# Substitutions in a minibinder against a Pontibacter STAS/SEC14 protein

The target is a STAS/SEC14 domain-containing protein from Pontibacter, and the sequence used here may be one domain of it.

Target sequence: MESEQEKKVVLQDNERYKIEVDITNSILYVKCRKHLEADALHAKYLSILDIINTYKLKYLLTDVRSIHHLNLKDASWLISNVIPAMKDSTLLKYARLEDAGSMLHLNSMHLKCKLDTETPEARVLQFETFVDEESALHWLLNEEE

The starting design is a 92-residue minibinder: SNIDGFTLEEGKDFFRQYVELLAEFIRALQETKDIEVKRRIAEYITYVAYVLRQMLARFPEIKKSDAAKRFKELLEIIDKLFKELEELEKRQ

Predicted complex (target, then binder):
């Protein structure tokens, strides 16, 4: 049984994003197809949270190479509402796949700063950014850090 | 680049908002005691400041704004804090 085929099950697929789950590896894959903001962005993250809690998932990979940046209202909403809910869930690692040189990286640094300045007792969620999917998956599935 | 898609008004709004994010990072740098965390925040500051300079180059009209004046003031504070961080690192 050296090679068991990874099995992604499509949970949602629409013109804005696609959500797939790999139960065996406990990974949620989310691919944004276009730039999202406000209600559409919020709906995506609320769906992500619901799925994480339904399947007790450990790892999240969001492919947001189609997102240019988040205005600070949306970025603050995510930090104030989504991140605390992720920390209260089974989620351990959150990988964000960004386009190289994207201004979205500013929003990711904002989140990193918030997490980096938490007390050690509050550090239950790891967040990292990547520019290629293989590196993101390697990081998600390795327990070294 | 992503800046090329901005209108002037979008650029002004972005600049104003991210000057305040830069100020937030500066406060975090001042408050954090862990030198490894300080190094990461310094990298965040450097990158945000770089992007803000790119926005000024794209939209020179922003240079007259209150946000641009505040950006210049924050850069002076950053210079002082980075010198202090260098001294802390030498003691390691």
């Amino acid at each position: 049984m050296e090679s068991e085929q990874e099995k992604k099950v499509v949970l949602q697929d629409n013109e804005r994003y696609k959500i797939e789950v790999d139960i065996t590896n406990s990974i949620l894959y989310v691919k944004c197809r276009k730039h999202l903001e406000a209600d559409a962005l919020h709906a995506k993250y609320l769906s992500i949270l619901d799925i994480i809690n339904t399947y007790k998932l450990k790892y999240l990979l969001t492919d947001v190479r189609s997102i240019h940046h988040l205005n600070l209202k949306d970025a603050s909403w995510l930090i104030s509402n989504v991140i605390p809910a992720m920390k209260d869930s089974t989620l351990l690692k959150y990988a964000r796949l960004e386009d190289a040189g994207s201004m979205l990286h500013l929003n990711s640094m904002h989140l990193k700063c918030k997490l980096d300045t938490e007390t050690p007792e509050a550090r239950v969620l790891q967040f990292e950014t990547f520019v290629d999917e293989e590196s993101a998956l390697h990081w998600l599935l390795n327990e070294e850090e | 680049s992503n800046i090329d898609g901005f209108t002037l008004e979008e650029g002004k709004d972005f600049f104003r908002q991210y000057v305040e994010l830069l100020a937030e990072f500066i406060r975090a740098l001042q408050e954090t005691k862990d030198i490894e965390v300080k190094r990461r925040i310094a990298e965040y500051i450097t990158y945000v400041a770089y992007v803000l300079r790119q926005m000024l180059a794209r939209f020179p009209e922003i240079k007259k704004s209150d946000a641009a004046k505040r950006f210049k003031e924050l850069l002076e504070i950053i210079d002082k804090l980075f010198k202090e961080l260098e001294e802390l690192e030498k003691r390691q």

The site centers on a helical stretch of the target from M103 to T117. Its face presents the nonpolar L106, M109 and C113 alongside the polar N107 and H110, with the charged K112, K114 and D116 toward one end. The other end is flanked by the target's H68 to L72 segment, mostly loop.

The binder meets this surface with its N-terminal loop and its first two helices. Every binder residue discussed is numbered 55 or lower, and every target residue 68 or higher. Both the structures and the outcomes come from computation, with no experiment behind either. Each variant is built on and compared with the incumbent, the best design up to that point.

## Y44N

Y44N is computed to be unfavorable. The binder's Y44, on helix 2, lies across target M109, K112 and C113 and hydrogen bonds to D116. Asparagine keeps only the M109 contact, presumably because it is too short to span the patch. The salt bridge from binder E24 to target K114 also disappears.

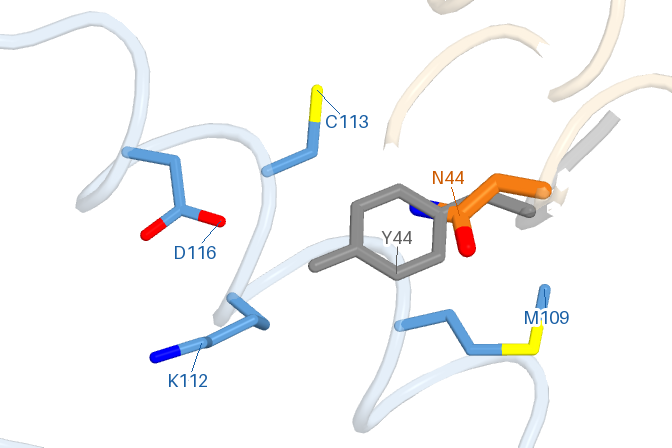
Y44N is shown with the old side chain in gray, the new one in orange, and target M109, K112, C113 and D116 in blue. Dashes in these pictures mark polar contacts in a single prediction; the text follows the consensus of the predictions, so the two can differ.

## F14L and M55H

With F14L and M55H together, predicted affinity falls. On helix 1, F14 reaches target H69, M103 and L106, whereas leucine reaches only H69. On helix 2, histidine sits against M103, which M55 only grazed. Other contacts shift, and the E24 salt bridge is lost. Removing the broad aromatic ring is a plausible cause, but neither substitution is tested alone.

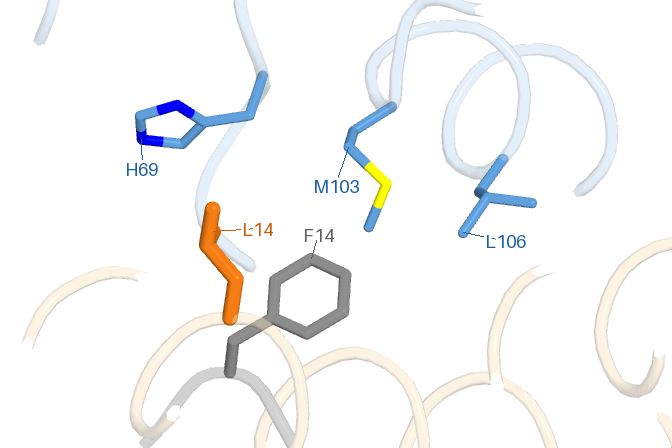
F14L is shown beside target H69, M103 and L106.

## Y44A

The predicted effect of Y44A is strongly negative. Alanine retains M109 but gives up target K112, C113 and the D116 hydrogen bond. The E24 salt bridge goes again, and binder R40 now lies close to target K112. Removing the ring may thus both uncover the helix face and let two positive charges approach.

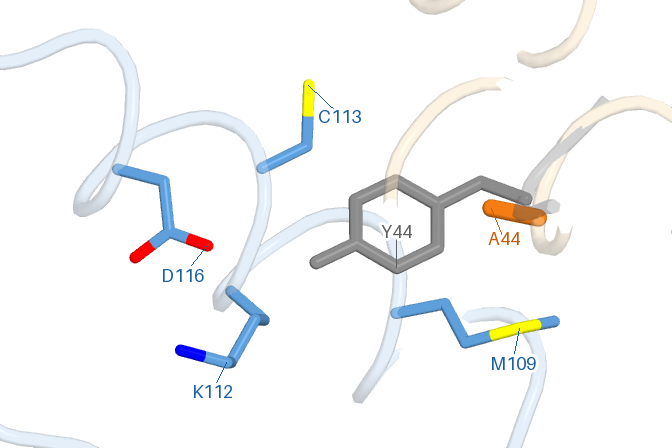
Y44A is shown with target M109, K112, C113 and D116.

## Q17I and Y44F

Combining Q17I with Y44F is computed to be highly unfavorable. In the incumbent, Q17 on helix 1 rests against target L72 and hydrogen bonds to its backbone. An isoleucine side chain cannot make that bond, and phenylalanine lacks the hydroxyl that Y44 offers D116. The variant cannot be placed reliably on the target, so blaming either lost bond is only a chemical inference.

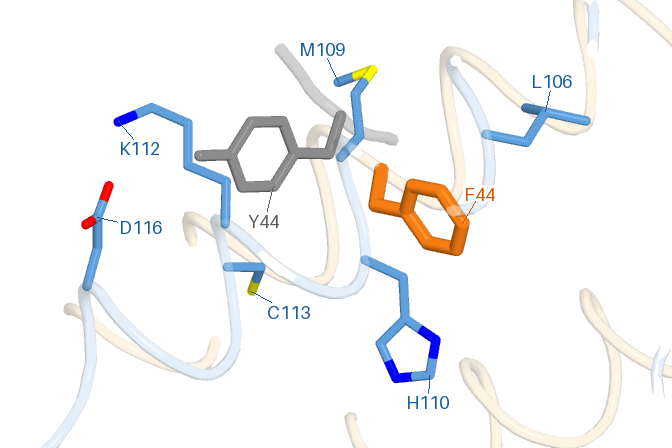
Y44F is shown among target L106, M109, H110, K112, C113 and D116.

## D34S

D34S leaves predicted affinity about the same. Position 34 lies in a binder loop, where neither aspartate nor serine makes a lasting contact with the target. The starting design remains the incumbent.

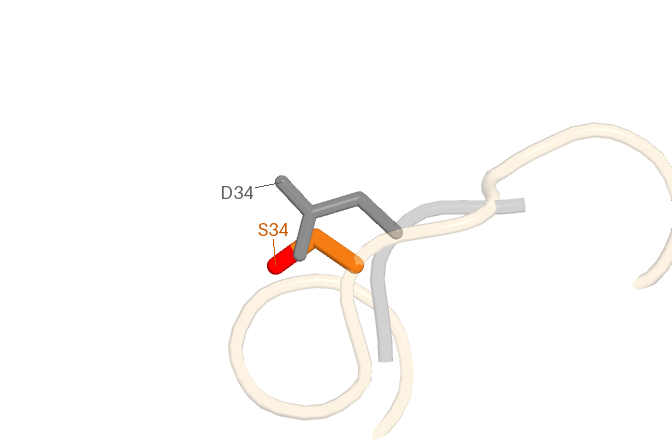
D34S is shown with no target residue near enough to draw.

## Y18V and Y44I

Predicted affinity falls sharply with Y18V and Y44I. Y18, on helix 1, contacts target L72 and L106 and hydrogen bonds to N107 and the L70 backbone, linking the two parts of the site. Valine keeps only L106, and isoleucine at 44 keeps only M109. These branched aliphatic residues appear to lack the reach and polar tips of the tyrosines, though their shares of the loss cannot be separated.

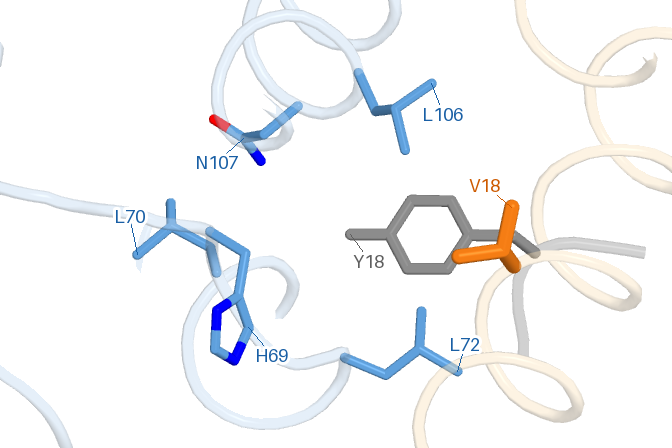
Y18V is shown with target H69, L70, L72, L106 and N107.

## I3W

I3W has a negative predicted effect. Both side chains at this N-terminal loop position touch target M103. With tryptophan, binder N2 gains contacts to G101 and S102 and Y18 gains M103, but F14 loses M103 and L106 and Y18 loses L72. The bulky indole seems to rearrange its neighbors at a net cost.

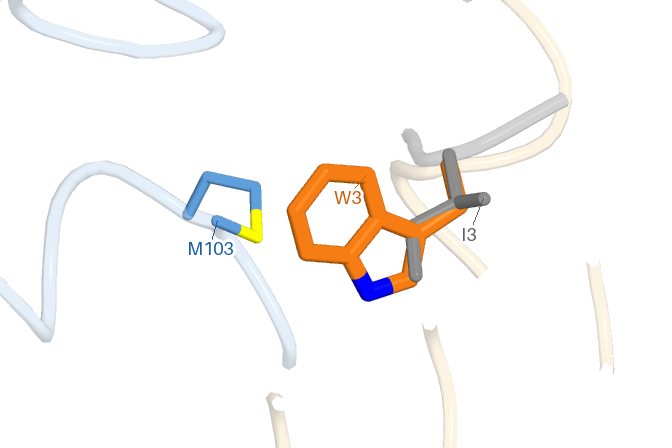
I3W is shown next to target M103.

## R40A

R40A is computed to be strongly unfavorable. R40, on helix 2, lies against target D116 and forms a salt bridge with it. Alanine hardly reaches the aspartate, and the hydrogen bond from binder Y18 to N107 is lost as well. The charge pair probably anchors this end of the interface.

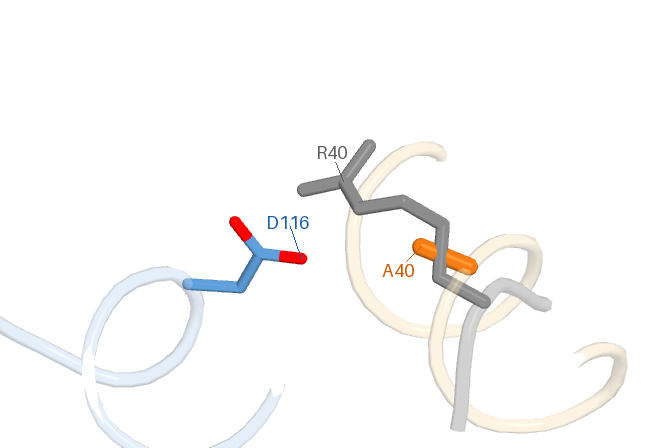
R40A is shown with target D116.

## A28L

With A28L, predicted affinity falls. A28, on helix 1, only brushes target C113 and T117. Leucine makes fuller contact with C113, while binder Y18 loses L72. The larger side chain may nudge the helix out of position, but the contacts do not clearly explain the result.

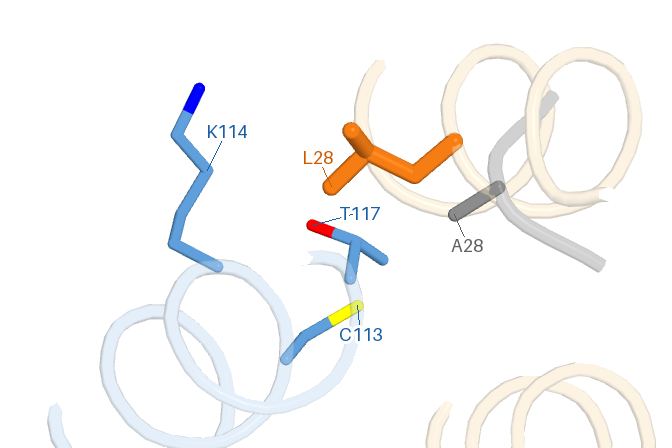
A28L is shown near target C113, K114 and T117.

## R40T

The predicted effect of R40T is large and negative. Threonine has no stable target contact, so the D116 salt bridge is gone. So are the hydrogen bonds from binder Y44 to D116 and from Y18 to N107. Together with R40A, this suggests that the position needs arginine's length and charge, which a small polar group cannot replace.

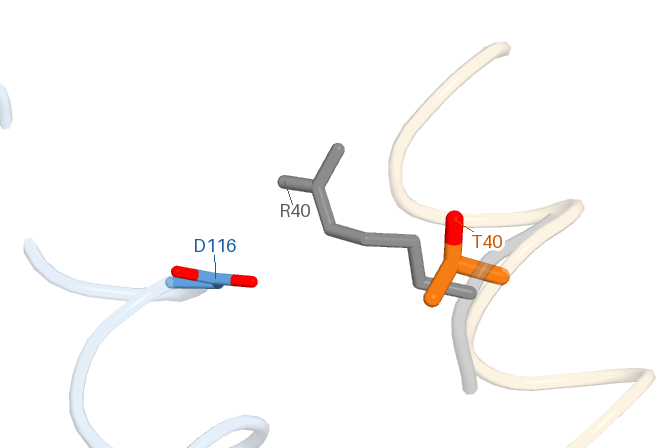
R40T is shown beside target D116.

## L21D

Predicted affinity falls steeply with L21D. The helix 1 leucine rests against target H110, and aspartate replaces that contact with a hydrogen bond. Helix 2 picks up contacts to H110 and T117, but binder Y18 loses L72 and N107, and V37 loses D116. Stripping water from a carboxylate in this largely nonpolar setting likely costs more than the new bond repays.

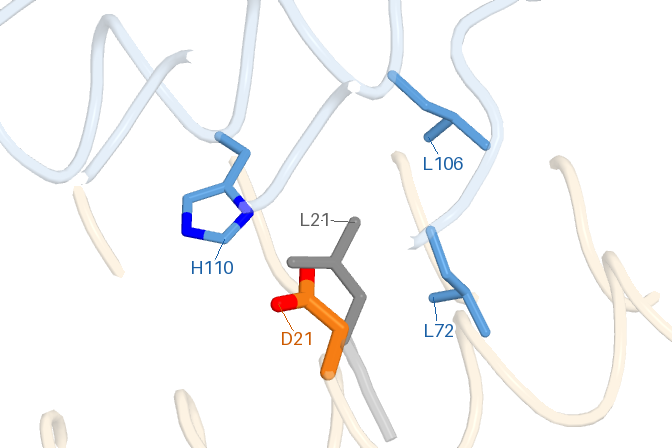
L21D is shown with target L72, L106 and H110.

## N2Q and F6L

Together, N2Q and F6L are computed to be roughly neutral. In the N-terminal loop, N2 simply touches target M103, whereas glutamine contacts both H68 and M103 and hydrogen bonds to their backbones. Leucine at 6 gives up the phenylalanine's contact with M103, and binder I3 loses M103 too, amid other shifts. A gain and a loss may be cancelling. The pair is not adopted.

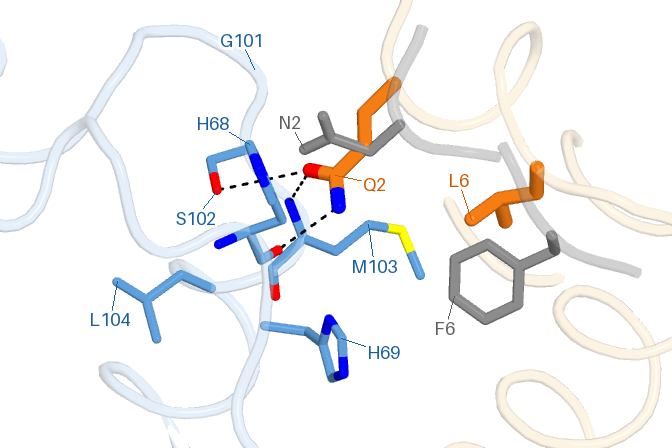
N2Q and F6L are shown with target H68, H69 and G101 through L104.

## Y44L

Y44L is computed to be markedly unfavorable. Leucine touches target M109 and H110 but misses K112, C113 and D116. Binder R40 again approaches K112, and Y18, L21 and F25 each lose contact with part of the target helix. Hydrophobicity alone does not appear to replace the tyrosine.

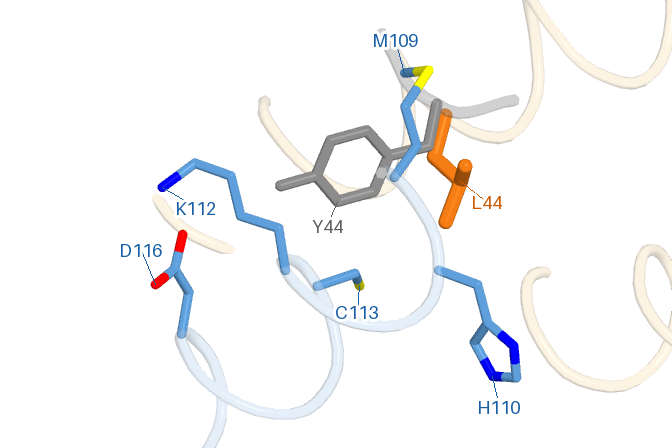
Y44L is shown with target M109, H110, K112, C113 and D116.

## N2Q and D34S

With N2Q and D34S, predicted affinity rises. Glutamine keeps the M103 contact and hydrogen bonds to the backbones of target H68 and M103, while S34 has no persistent target contact. Since D34S alone changes little, glutamine is the likelier source of the gain, its extra methylene presumably bringing the amide within reach. Both substitutions carry forward in the new incumbent.

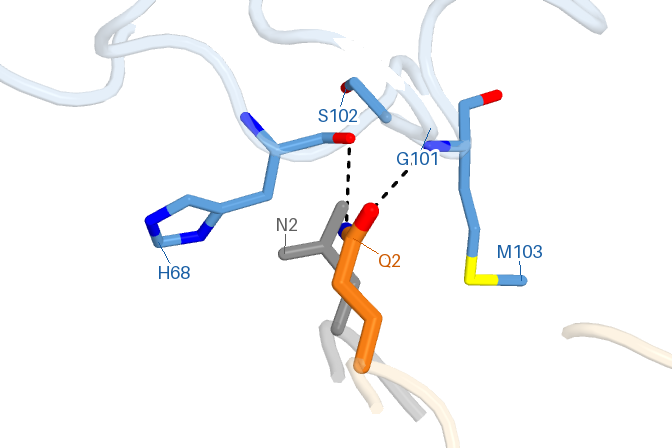
N2Q is shown beside target H68, G101, S102 and M103.

## Q2M and T46S

The predicted effect of Q2M with T46S is negative. Methionine touches target G101 instead of M103 and loses the backbone hydrogen bonds, while binder F6 and F14 lose contact with H69. Position 46, on helix 2, makes no consistent target contact with either residue. That points toward the missing amide, although an effect of serine on the helix cannot be excluded.

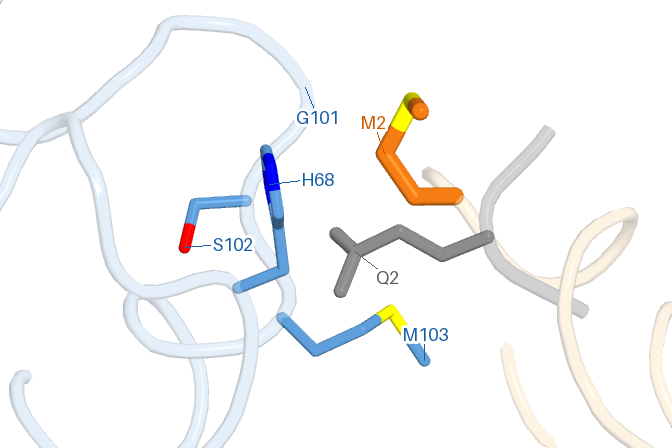
Q2M is shown with target H68, G101, S102 and M103.

## Y18H and V51M

Pairing Y18H with V51M is computed to be unfavorable. Histidine keeps target L106 but loses L72 and the hydrogen bonds to L70 and N107, probably for lack of reach. On helix 2, methionine trades the valine's L106 contact for a glancing one with M103. Binder F6 and F14 also lose H69. Either substitution could be responsible.

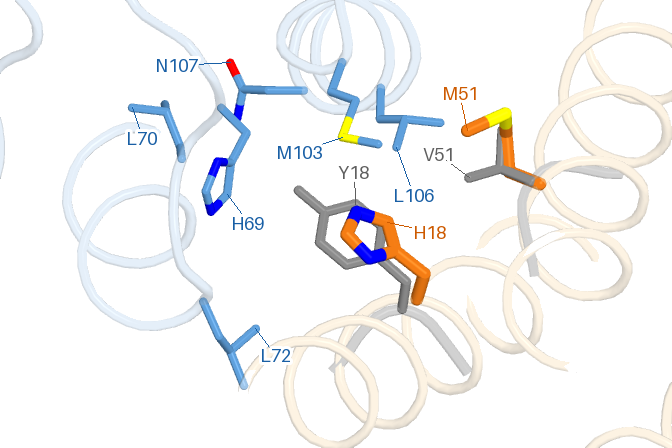
Y18H and V51M are shown among target H69, L70, L72, M103, L106 and N107.

## Q2A and V37Y

With Q2A and V37Y, predicted affinity falls a long way. Alanine loses the glutamine's backbone hydrogen bonds and scarcely meets target M103. On helix 2, V37 sits against target D116, whereas the larger tyrosine only skims it. Both ends of the interface appear to loosen, so the loss cannot be assigned to one substitution.

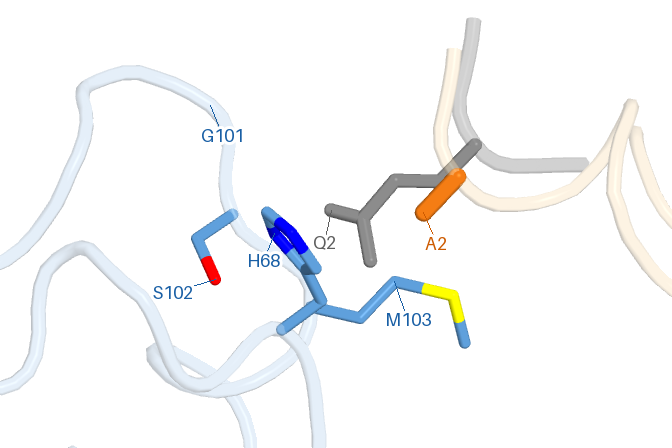
Q2A is shown near target H68, G101, S102 and M103.

## V48A

V48A is computed to be favorable and joins the incumbent. The helix 2 valine contacts target L106, whereas alanine only grazes it, and binder F14 loses L106 as well. These reduced contacts do not explain the gain. One possibility is that a smaller side chain lets the helices settle more comfortably around L106.

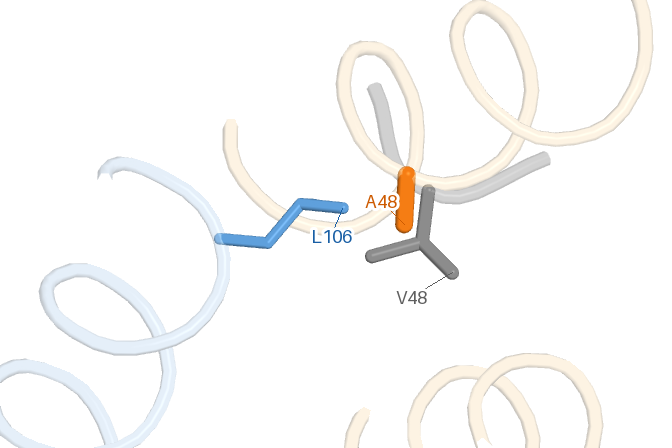
V48A is shown next to target L106.

## The design with N2Q, D34S and V48A

The best design overall carries N2Q, D34S and V48A. Its predicted affinity is higher than that of the start, and its interface is modelled with confidence.

Final sequence: SQIDGFTLEEGKDFFRQYVELLAEFIRALQETKSIEVKRRIAEYITYAAYVLRQMLARFPEIKKSDAAKRFKELLEIIDKLFKELEELEKRQ

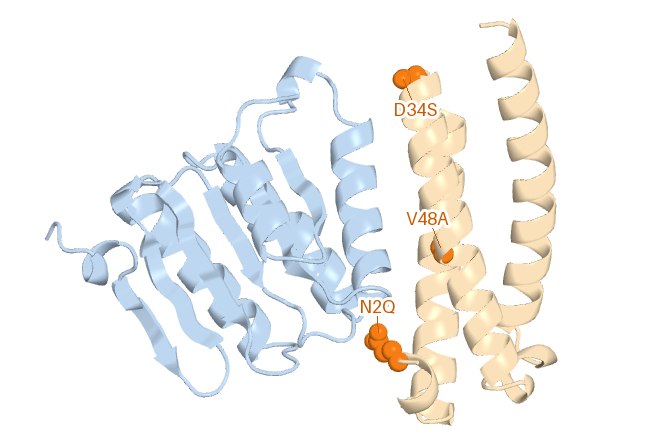
The final complex is shown with the target in pale blue, the binder in pale orange, and the side chains changed by N2Q, D34S and V48A as orange spheres.

## What this target wants from a binder

At the charged end of the site, the predictions favor a long, positive side chain at binder position 40 and a tyrosine at 44. R40 pairs with target D116, and Y44 hydrogen bonds to the same aspartate while covering M109, K112 and C113. In the middle, they favor nonpolar leucine over aspartate at 21, against target H110. Single substitutions support all three preferences.

Toward the target's loop, the predictions favor glutamine at 2 for its bonds to the H68 and M103 backbones. They also favor keeping the aromatic F14 and the hydrogen bonding Q17 and Y18, though the evidence at all these positions comes from paired substitutions. Alanine is preferred to valine at 48, beside target L106, and position 34 accepts either aspartate or serine. Binder E24, F25 and Y47 also line the interface but are never varied.

The predictions argue against shortening R40 or Y44, placing a negative charge at 21, and adding bulk at 3 or 28. In those variants, any newly gained contact comes with the loss of others, so a substitution is best judged by what it does across the whole interface.